A minibinder for a Papaver nucleoplasmin-like domain

The binder covered a surface made mostly of β-strands on a nucleoplasmin-like domain-containing protein from Papaver. This surface included the target's N-terminal strand and several aromatic side chains, with polar and charged residues around them.

Target sequence: MTFWGIELKKGTSVIYDPRFNKVKGKLRVTKACFGVGTITSRCLVECRLRGQIPIVLCCLDMPGAGRSNMCSLDIEFGLDDGEVQFSINDDCGNFNESNSVFLSGYIVEK

Starting binder, 89 residues: SAADRALLRVLERAFAALMRVVRNPNASDAEVRRAFRRFRREVEDGYRAAFGGLDLEDLAVRIAQYVFAQGVKQFELSAEEGAESILVN

In silico complex, binder last:
């Protein structure tokens, strides 16, 4: 099992391609969290498979807004899913350059 | 909490030791692989000592929180052979 993590910022995306993994296996994404020092009211975490429209994975918000600054996920990506693009959507437009979201999980070897 | 601070101290020491090896241009591949294995083992042991058991999913989040605060942009961290990377910037 290999710990895996990426950082996402406004206006950027991170591509995961299982064909270029150093560790053969499936990526399992288990958490999305605000990065340290992030102050925002709302943020959508999205992924896009093979150029499809974005899929919302979760919504992060400040505690007490009916959402949380952390979201549990149970999403796997294997070789047959192809390239996955991760991004965030700053729903309220309040996300600044110092703010971030991270995704964490692990790669399960076959 | 006291457990959170204890684990944070372990992460700080273990990550510093890892980065000294990773940033050394003269470190062999074997030395780098040993450094990643040591990092994983130390943080797992530190987690057990602080919390009385091991929750690998919670540890994964705590590792991510720490390393991204240090400026890491992506990581893959294995206790086993081969598949380790850290990207900074």
């Amino acid at each position: 099992m290999t710990f895996w993590g990426i950082e996402l910022k406004k206006g950027t995306s991170v591509i995961y391609d299982p064909r270029f993994n150093k560790v053969k296996g499936k990526l399992r994404v288990t958490k999305a969290c605000f990065g340290v020092g992030t102050i925002t009211s709302r943020c959508l975490v999205e992924c896009r498979l093979r150029g499809q429209i974005p899929i919302v994975l979760c919504c992060l918000d400040m505690p007490g807004a009916g959402r949380s600054n952390m979201c549990s996920l149970d999403i796997e990506f294997g070789l047959d899913d192809g390239e996955v693009q991760f991004s965030i959507n700053d729903d309220c437009g309040n996300f600044n350059e110092s703010n971030s979201v991270f995704l964490s999980g692990y790669i399960v070897e076959k | 909490s006291a457990a959170d601070r204890a684990l944070l101290r372990v992460l700080e020491r273990a990550f510093a030791a890892l980065m000294r090896v990773v940033r050394n241009p003269n470190a062999s591949d074997a030395e780098v692989r040993r450094a990643f294995r040591r990092f994983r083992r130390e943080v797992e042991d530190g987690y057990r000592a602080a919390f009385g058991g091991l929750d690998l999913e919670d540890l994964a989040v705590r590792i991510a929180q720490y390393v991204f605060a240090q400026g890491v942009k992506q990581f893959e961290l294995s206790a086993e052979e081969g598949a380790e990377s850290i990207l900074v910037n």

All structures and binding changes described here were predicted by a computational model, and none was observed in an experiment.

In the starting design, the binder's first strand paired with the target's N-terminal strand, with backbone hydrogen bonds from binder Lys73, Phe75 and Leu77 to target Glu7, Gly5 and Phe3, respectively. The binder's third helix set Leu59, Ala60 and Ile63 against target Phe3, and Ala64 and Phe68 against target Phe102. Each step replaced one or more binder residues in the best design so far and was compared with that design.

Step 1 changed Phe68 to Tyr, in the third helix. What this did, basically, was reduce predicted binding. The phenylalanine had rested on target Gly5, Ile6, Glu7 and Phe102. The variant could not be placed reliably on the target, so a cost for burying the added hydroxyl was only a possible explanation.

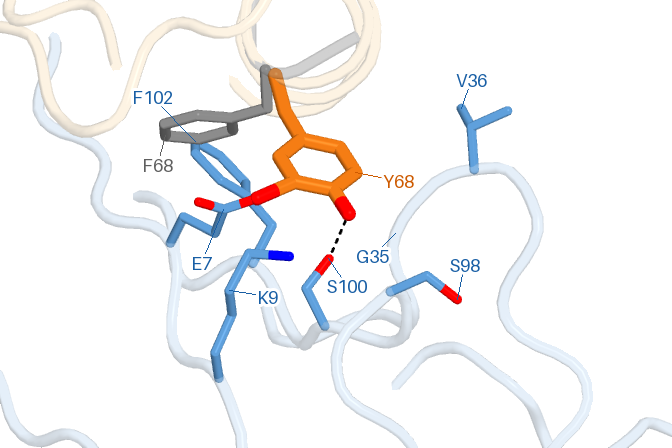
Binder Phe68 to Tyr, with the old side chain in gray, the new one in orange, and target residues including Glu7, Val36 and Phe102 in blue. Here and below, any dashes link polar atoms that lie close in one sampled model; the text follows the consensus of the predictions, so the two can differ.

Step 2 changed Phe68 to Arg. From what the model said, this likely diminished binding greatly. No dependable pose emerged, but a charged side chain would plausibly be a poor substitute for a ring lying against target Gly5 and Phe102.

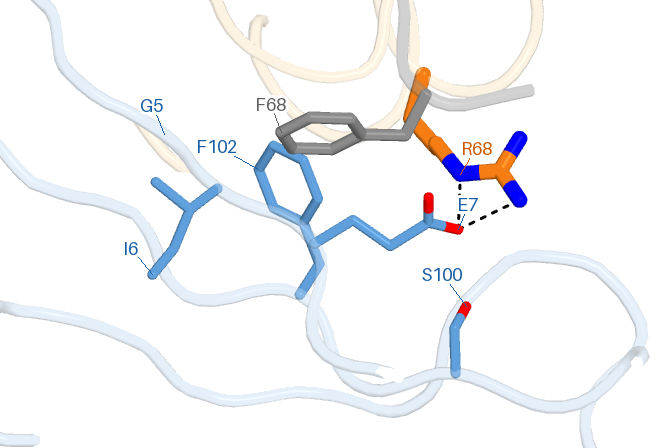
Binder Phe68 to Arg, beside target Gly5, Ile6, Glu7, Ser100 and Phe102.

Step 3 changed Ala83 to Met, in a binder loop. Swapping in methionine left a weaker predicted binder. The alanine had touched target Lys22 and Val23. A longer side chain may have been hard to accommodate there, though its position remained uncertain.

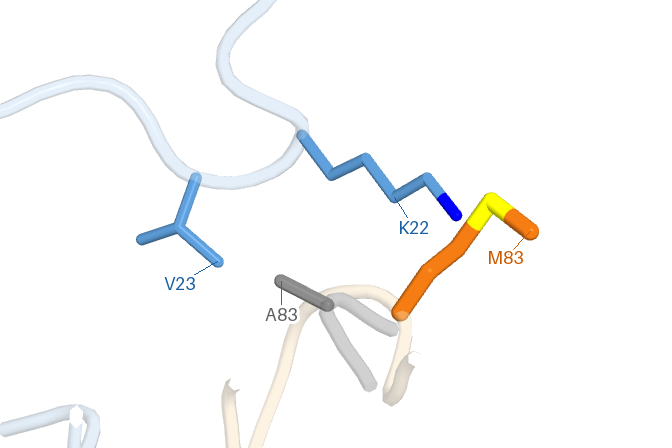
Binder Ala83 to Met, beside target Lys22 and Val23.

Step 4 combined Gln65 to Leu, Phe75 to Ser and Glu84 to Asp. Their net effect was to cut predicted binding sharply. Gln65 in the third helix had only grazed target Phe102, as loop residue Glu84 had target Lys22, whereas Phe75 had lain across target Phe3, Trp4 and Gly5. Losing that ring seemed the likeliest cause, but the replacements were not separated and the new contacts were unclear.

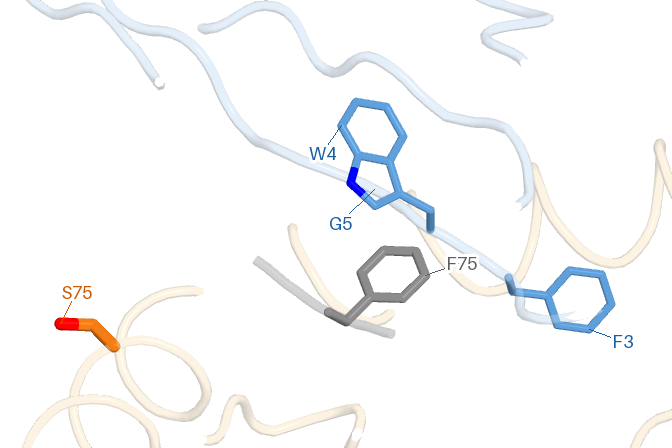
Binder Phe75 to Ser, with the variant laid onto the earlier design's pose, beside target Phe3, Trp4 and Gly5.

Step 5 changed Phe68 to Ala. According to the model, this likely weakened binding. The complex was not confidently placed, but a methyl group would be expected to leave bare much of the surface that the ring had covered, from target Gly5 to Phe102.

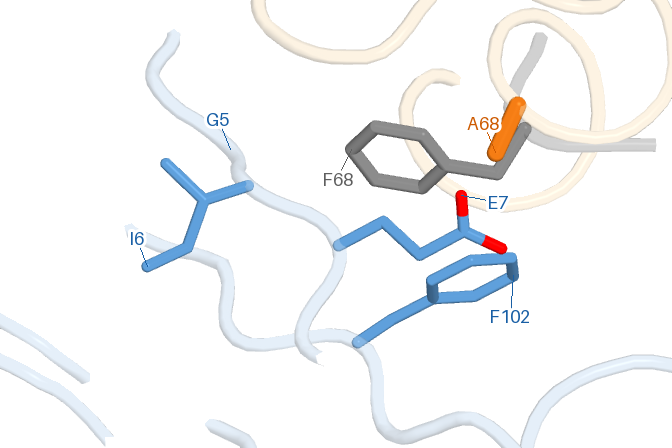
Binder Phe68 to Ala, beside target Gly5, Ile6, Glu7 and Phe102.

Step 6 changed Phe68 to Met. With methionine swapped in, the design was predicted to bind less well. The side chain facing target Gly5 and Phe102 stayed nonpolar, but a flat ring became a flexible chain. With no trustworthy pose, the contacts could not explain the loss.

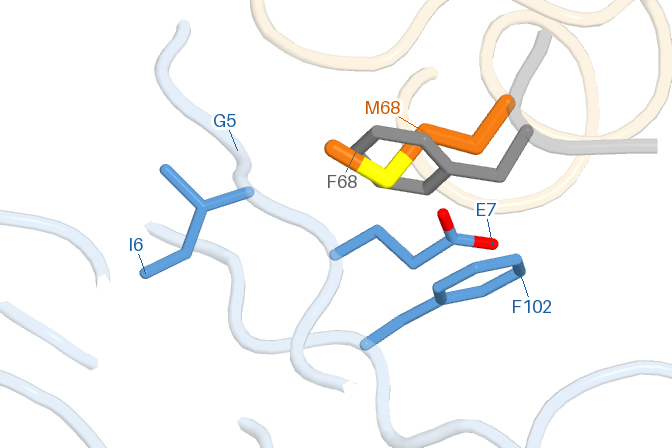
Binder Phe68 to Met, beside target Gly5, Ile6, Glu7 and Phe102.

Step 7 changed Phe68 to Asp. What the aspartate did was lower computed binding by a large margin. Its placement was uncertain, but a short, charged side chain would probably lose nonpolar contact with target Phe102 and could also repel target Glu7.

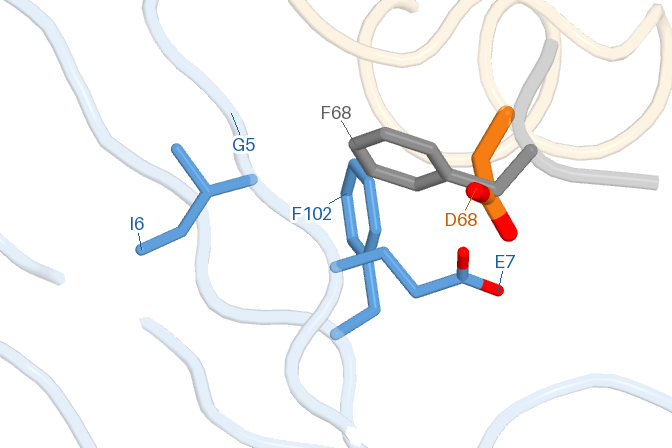
Binder Phe68 to Asp, beside target Gly5, Ile6, Glu7 and Phe102.

Step 8 changed Gln65 to Val. The model indicated that this likely diminished binding. The glutamine's marginal contact with target Phe102 explained little, and the variant had no reliable pose. Valine branches close to the backbone and may have suited the third helix less well.

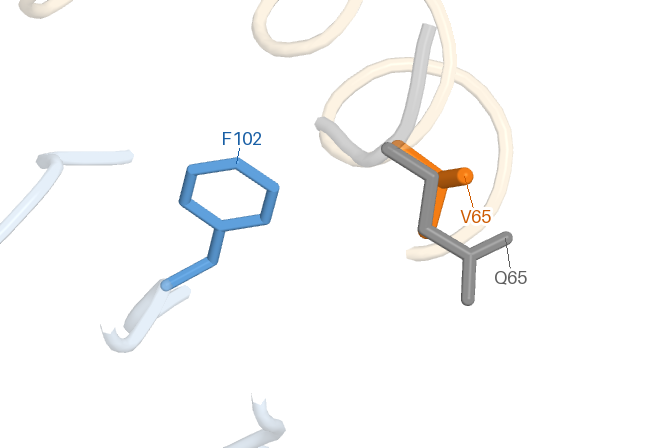
Binder Gln65 to Val, beside target Phe102.

Step 9 changed Gln65 to Gly. Putting in glycine left a weaker binder in the prediction, again without a settled pose. Glycine and valine both favor helices less than glutamine does, so the two results may have reflected the stability of the helix beside target Phe102.

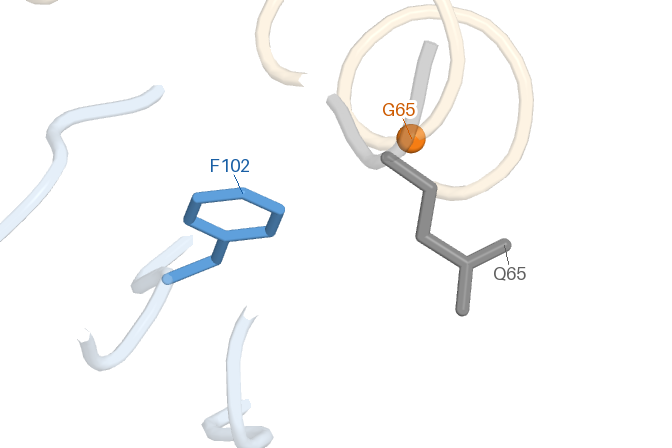
Binder Gln65 to Gly, beside target Phe102.

Step 10 changed Glu84 to Ile. In essence, this reduced predicted binding. The glutamate had only brushed target Lys22, and the variant's contacts could not be established. An exposed nonpolar group in the loop, or a lost attraction to the lysine, might have contributed. The starting design remained the best design so far.

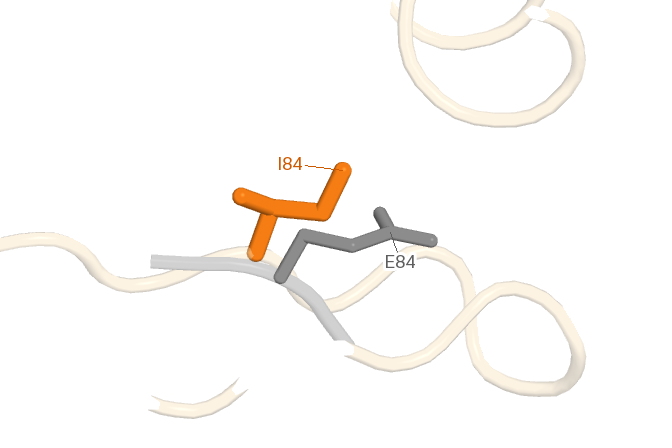
Binder Glu84 to Ile, with no target residue close enough to be drawn.

Step 11 combined Phe68 to Leu, Ala69 to Pro and Leu77 to Ile. From what the model said, the three together likely enhanced binding greatly. Leu68 kept the contacts with target Gly5, Ile6 and Phe102 but no longer reached Glu7. Pro69 settled against target Phe102, whereas the alanine had only skimmed target Val36. Ile77 kept the backbone hydrogen bond to target Phe3.

Proline often disrupts a helix, but its ring can also pack well against an aromatic side chain, which may have helped here. No single replacement could be given the credit, and all three were carried forward.

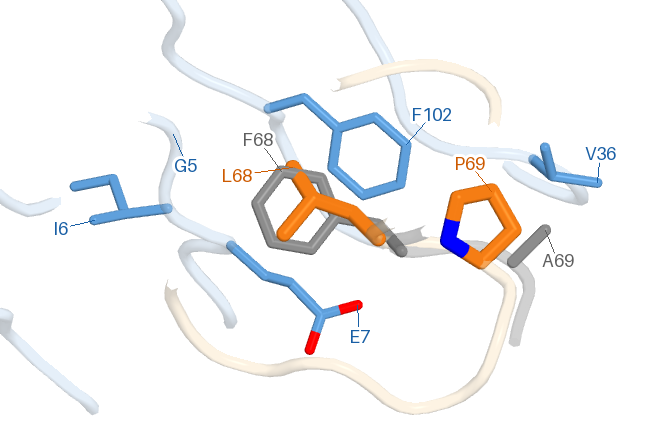
Binder Phe68 to Leu and Ala69 to Pro, beside target Gly5, Ile6, Glu7, Val36 and Phe102.

Step 12 changed Leu68 to Ala. Swapping in alanine left a far weaker predicted binder. Ala68 still touched target Phe102 but lost Gly5 and Ile6. Binder Pro69 also lost its contact with Phe102, while binder Phe75 gained one. Target Gly5 has no side chain, so position 68 probably had to supply the bulk to fill the space above it.

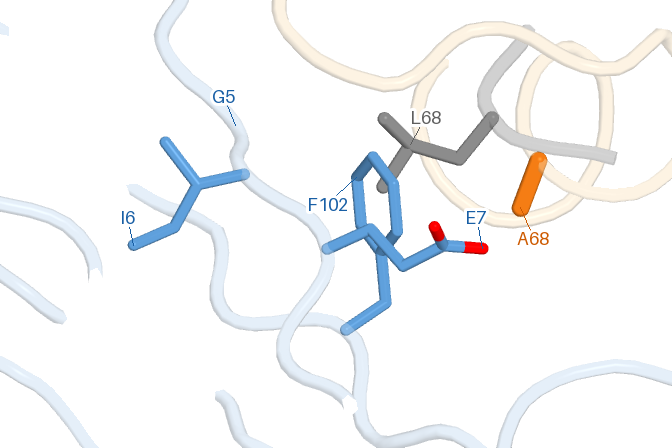
Binder Leu68 to Ala, beside target Gly5, Ile6, Glu7 and Phe102.

Step 13 changed Pro69 to Met. What this did was reduce modelled binding severely. The methionine lay against target Val36 instead of Phe102, and binder Leu56, further along the same helix, lost contact with target Phe3. This suggested that proline mattered for its own packing, for the way it seated the helix, or both.

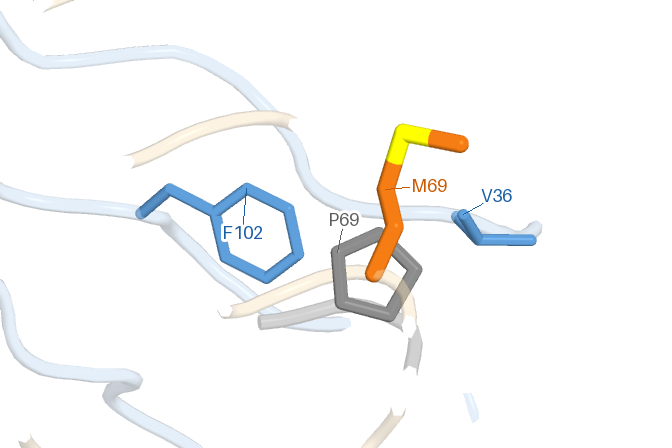
Binder Pro69 to Met, beside target Val36 and Phe102.

Step 14 changed Ser78 to Asp, in the loop after the first strand. By the model's account, this likely diminished binding. The serine had formed a hydrogen bond with target Thr2, and the aspartate stayed in contact but lost that bond. Added negative charge near target Glu109, already close to binder Glu80, may also have been unfavorable.

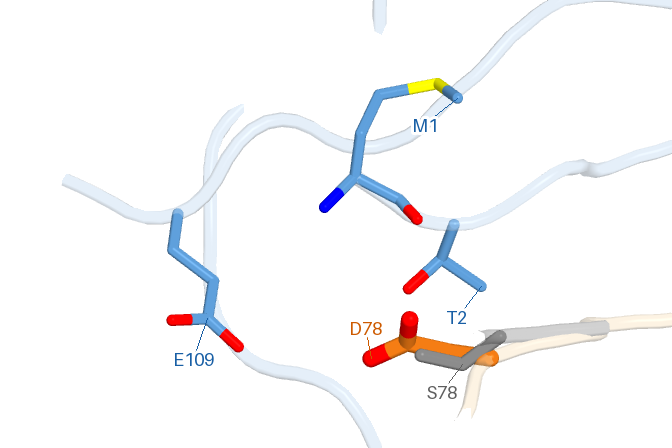
Binder Ser78 to Asp, beside target Met1, Thr2 and Glu109.

Step 15 combined Ala60 to Ile, Leu68 to Ile and Phe75 to Asn. These swaps left a design expected to bind far more weakly, and no clear pose was found. Ile60 could have crowded target Phe3, Ile68 changed the shape presented to target Gly5 and Phe102, and Asn75 put a polar group where a ring had covered the target's N-terminal strand. Their shares of the loss were unknown.

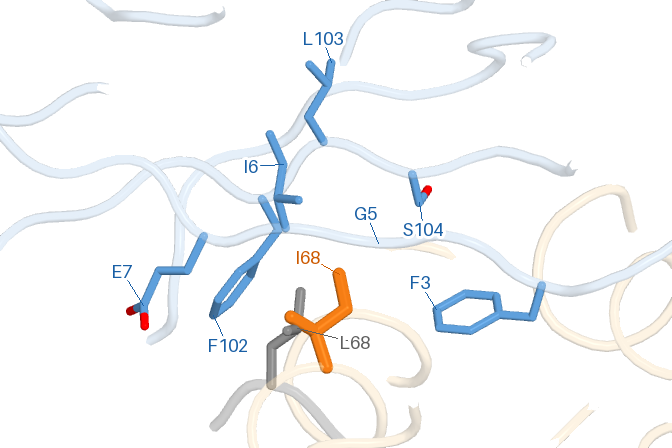
Binder Leu68 to Ile, among target residues including Phe3, Gly5, Ile6 and Phe102.

Step 16 changed Leu68 to Met. What the methionine did, basically, was boost predicted binding, and it was carried forward. It touched target Gly5, Ile6 and Phe102 just as leucine had, and binder Ser78 gained a hydrogen bond to target Glu109. The unbranched chain may have fitted the same patch more closely.

Methionine had fared worse than phenylalanine in step 6, when the binder still had Ala69 and Leu77. Here it was compared with leucine, alongside Pro69 and Ile77, so both the reference and the surroundings differed.

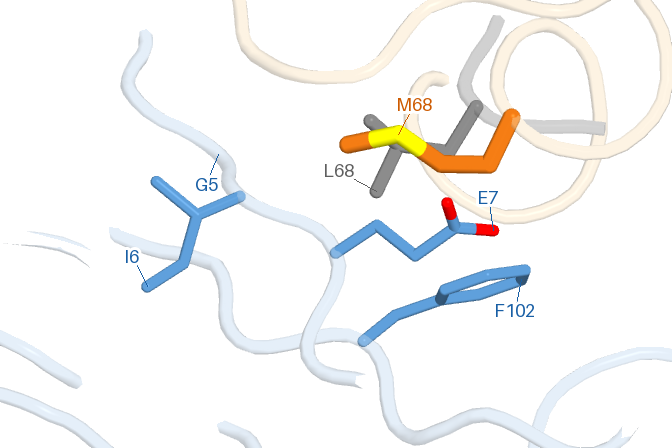
Binder Leu68 to Met, beside target Gly5, Ile6, Glu7 and Phe102.

Step 17 combined Arg40 to Gly, Leu59 to Arg and Gln74 to Asn. The model suggested that these likely weakened binding a great deal. Arg40, in the second helix, had hydrogen-bonded to the backbone of target Met1 and, like Leu59, had touched target Phe3. Gln74, in the first strand, had rested on target Ile6. Removing one side chain beside Phe3 and adding charge at another was a plausible cause, but there was no reliable pose and no replacement was tested alone.

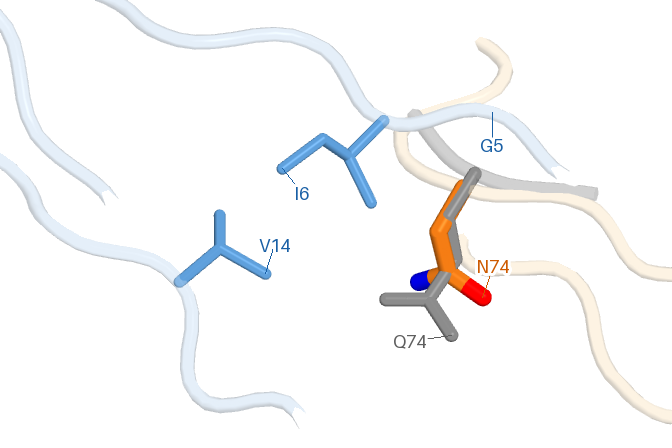
Binder Gln74 to Asn, beside target Gly5, Ile6 and Val14.

Step 18 combined Ala60 to Glu, Phe75 to Leu and Glu76 to Leu. Swapping these in left a much weaker predicted binder, with uncertain placement. Glu60 brought a charge to where alanine had met target Phe3, and Leu75 lacked the ring that had spanned target Phe3 to Gly5. Glu76 had touched target Trp4, Val23 and Ile107 and made a hydrogen bond to Asn21 that a leucine side chain cannot make. Any of the three could have contributed.

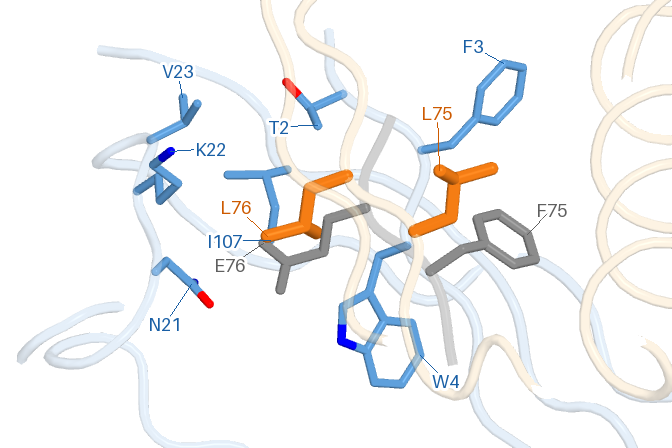
Binder Glu76 to Leu and Phe75 to Leu, among target residues including Phe3, Trp4, Asn21, Val23 and Ile107.

Step 19 changed Ile86 to Ser, in the binder's second strand. From what the model said, this likely enhanced binding, and it was kept. Neither residue made steady contact with the target, so the effect was presumably indirect. Binder Ala64 and Gln65 gained contact with target Phe102, and Met68 reached target Glu7. Meanwhile, binder Pro69 left target Phe102, Ser78 lost its hydrogen bond to target Glu109, and Ala83 left target Lys22. These mixed shifts did not clearly explain the gain.

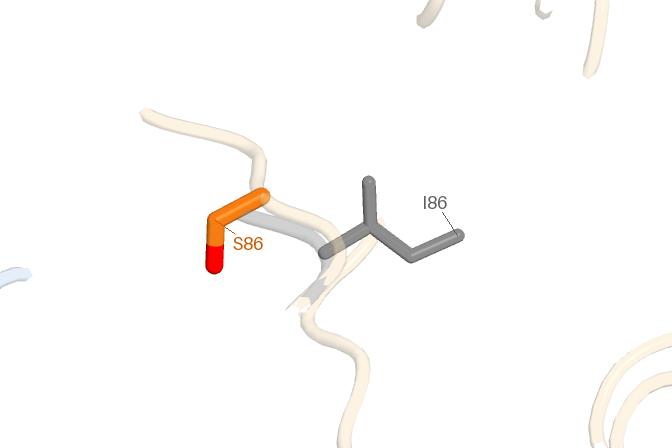
Binder Ile86 to Ser, with no target residue close enough to be drawn.

The best design overall was that of step 19, with predicted binding far better than the start and a confidently modelled interface. It carried Phe68 to Met, Ala69 to Pro, Leu77 to Ile and Ile86 to Ser.

Final binder: SAADRALLRVLERAFAALMRVVRNPNASDAEVRRAFRRFRREVEDGYRAAFGGLDLEDLAVRIAQYVMPQGVKQFEISAEEGAESSLVN

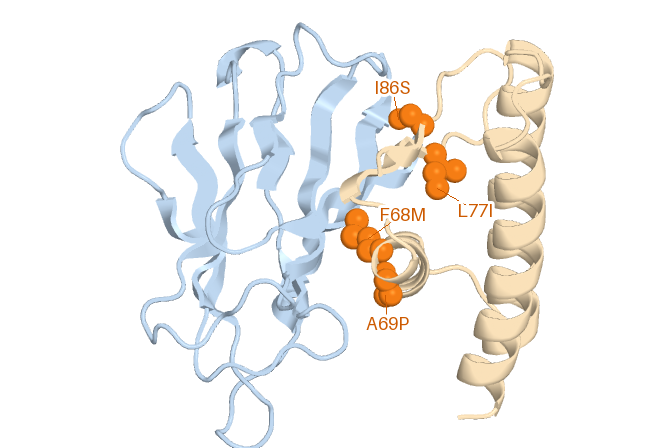
The whole final complex, with the target in pale blue, the binder in pale orange, and the side chains that differ from the start as orange spheres.

Taken together, the predictions favored a binder that paired a strand with the target's N-terminal strand and covered target Phe3 and Phe102 with a helix. Binder positions 73, 75 and 77 supplied the backbone pairing. The best design kept an aromatic ring at 75, a glutamate at 76 bonded to target Asn21, and a small neutral serine at 78 beside target Thr2. Around target Phe3 it kept nonpolar Leu56, Leu59 and Ile63, a small Ala60, and Arg40. Support for positions 40, 59, 60, 75 and 76 came only from contacts and combined replacements.

Over target Gly5 and Phe102, the predictions favored a sizeable nonpolar side chain at binder position 68, with methionine the best of those tried alongside Pro69 and Ile77. They also favored proline over methionine at 69, glutamine over valine or glycine at 65, and serine over isoleucine at 86, away from direct contact. They disfavored charge, tyrosine or a very small side chain at 68, aspartate at 78, and bulky nonpolar replacements at loop positions 83 and 84.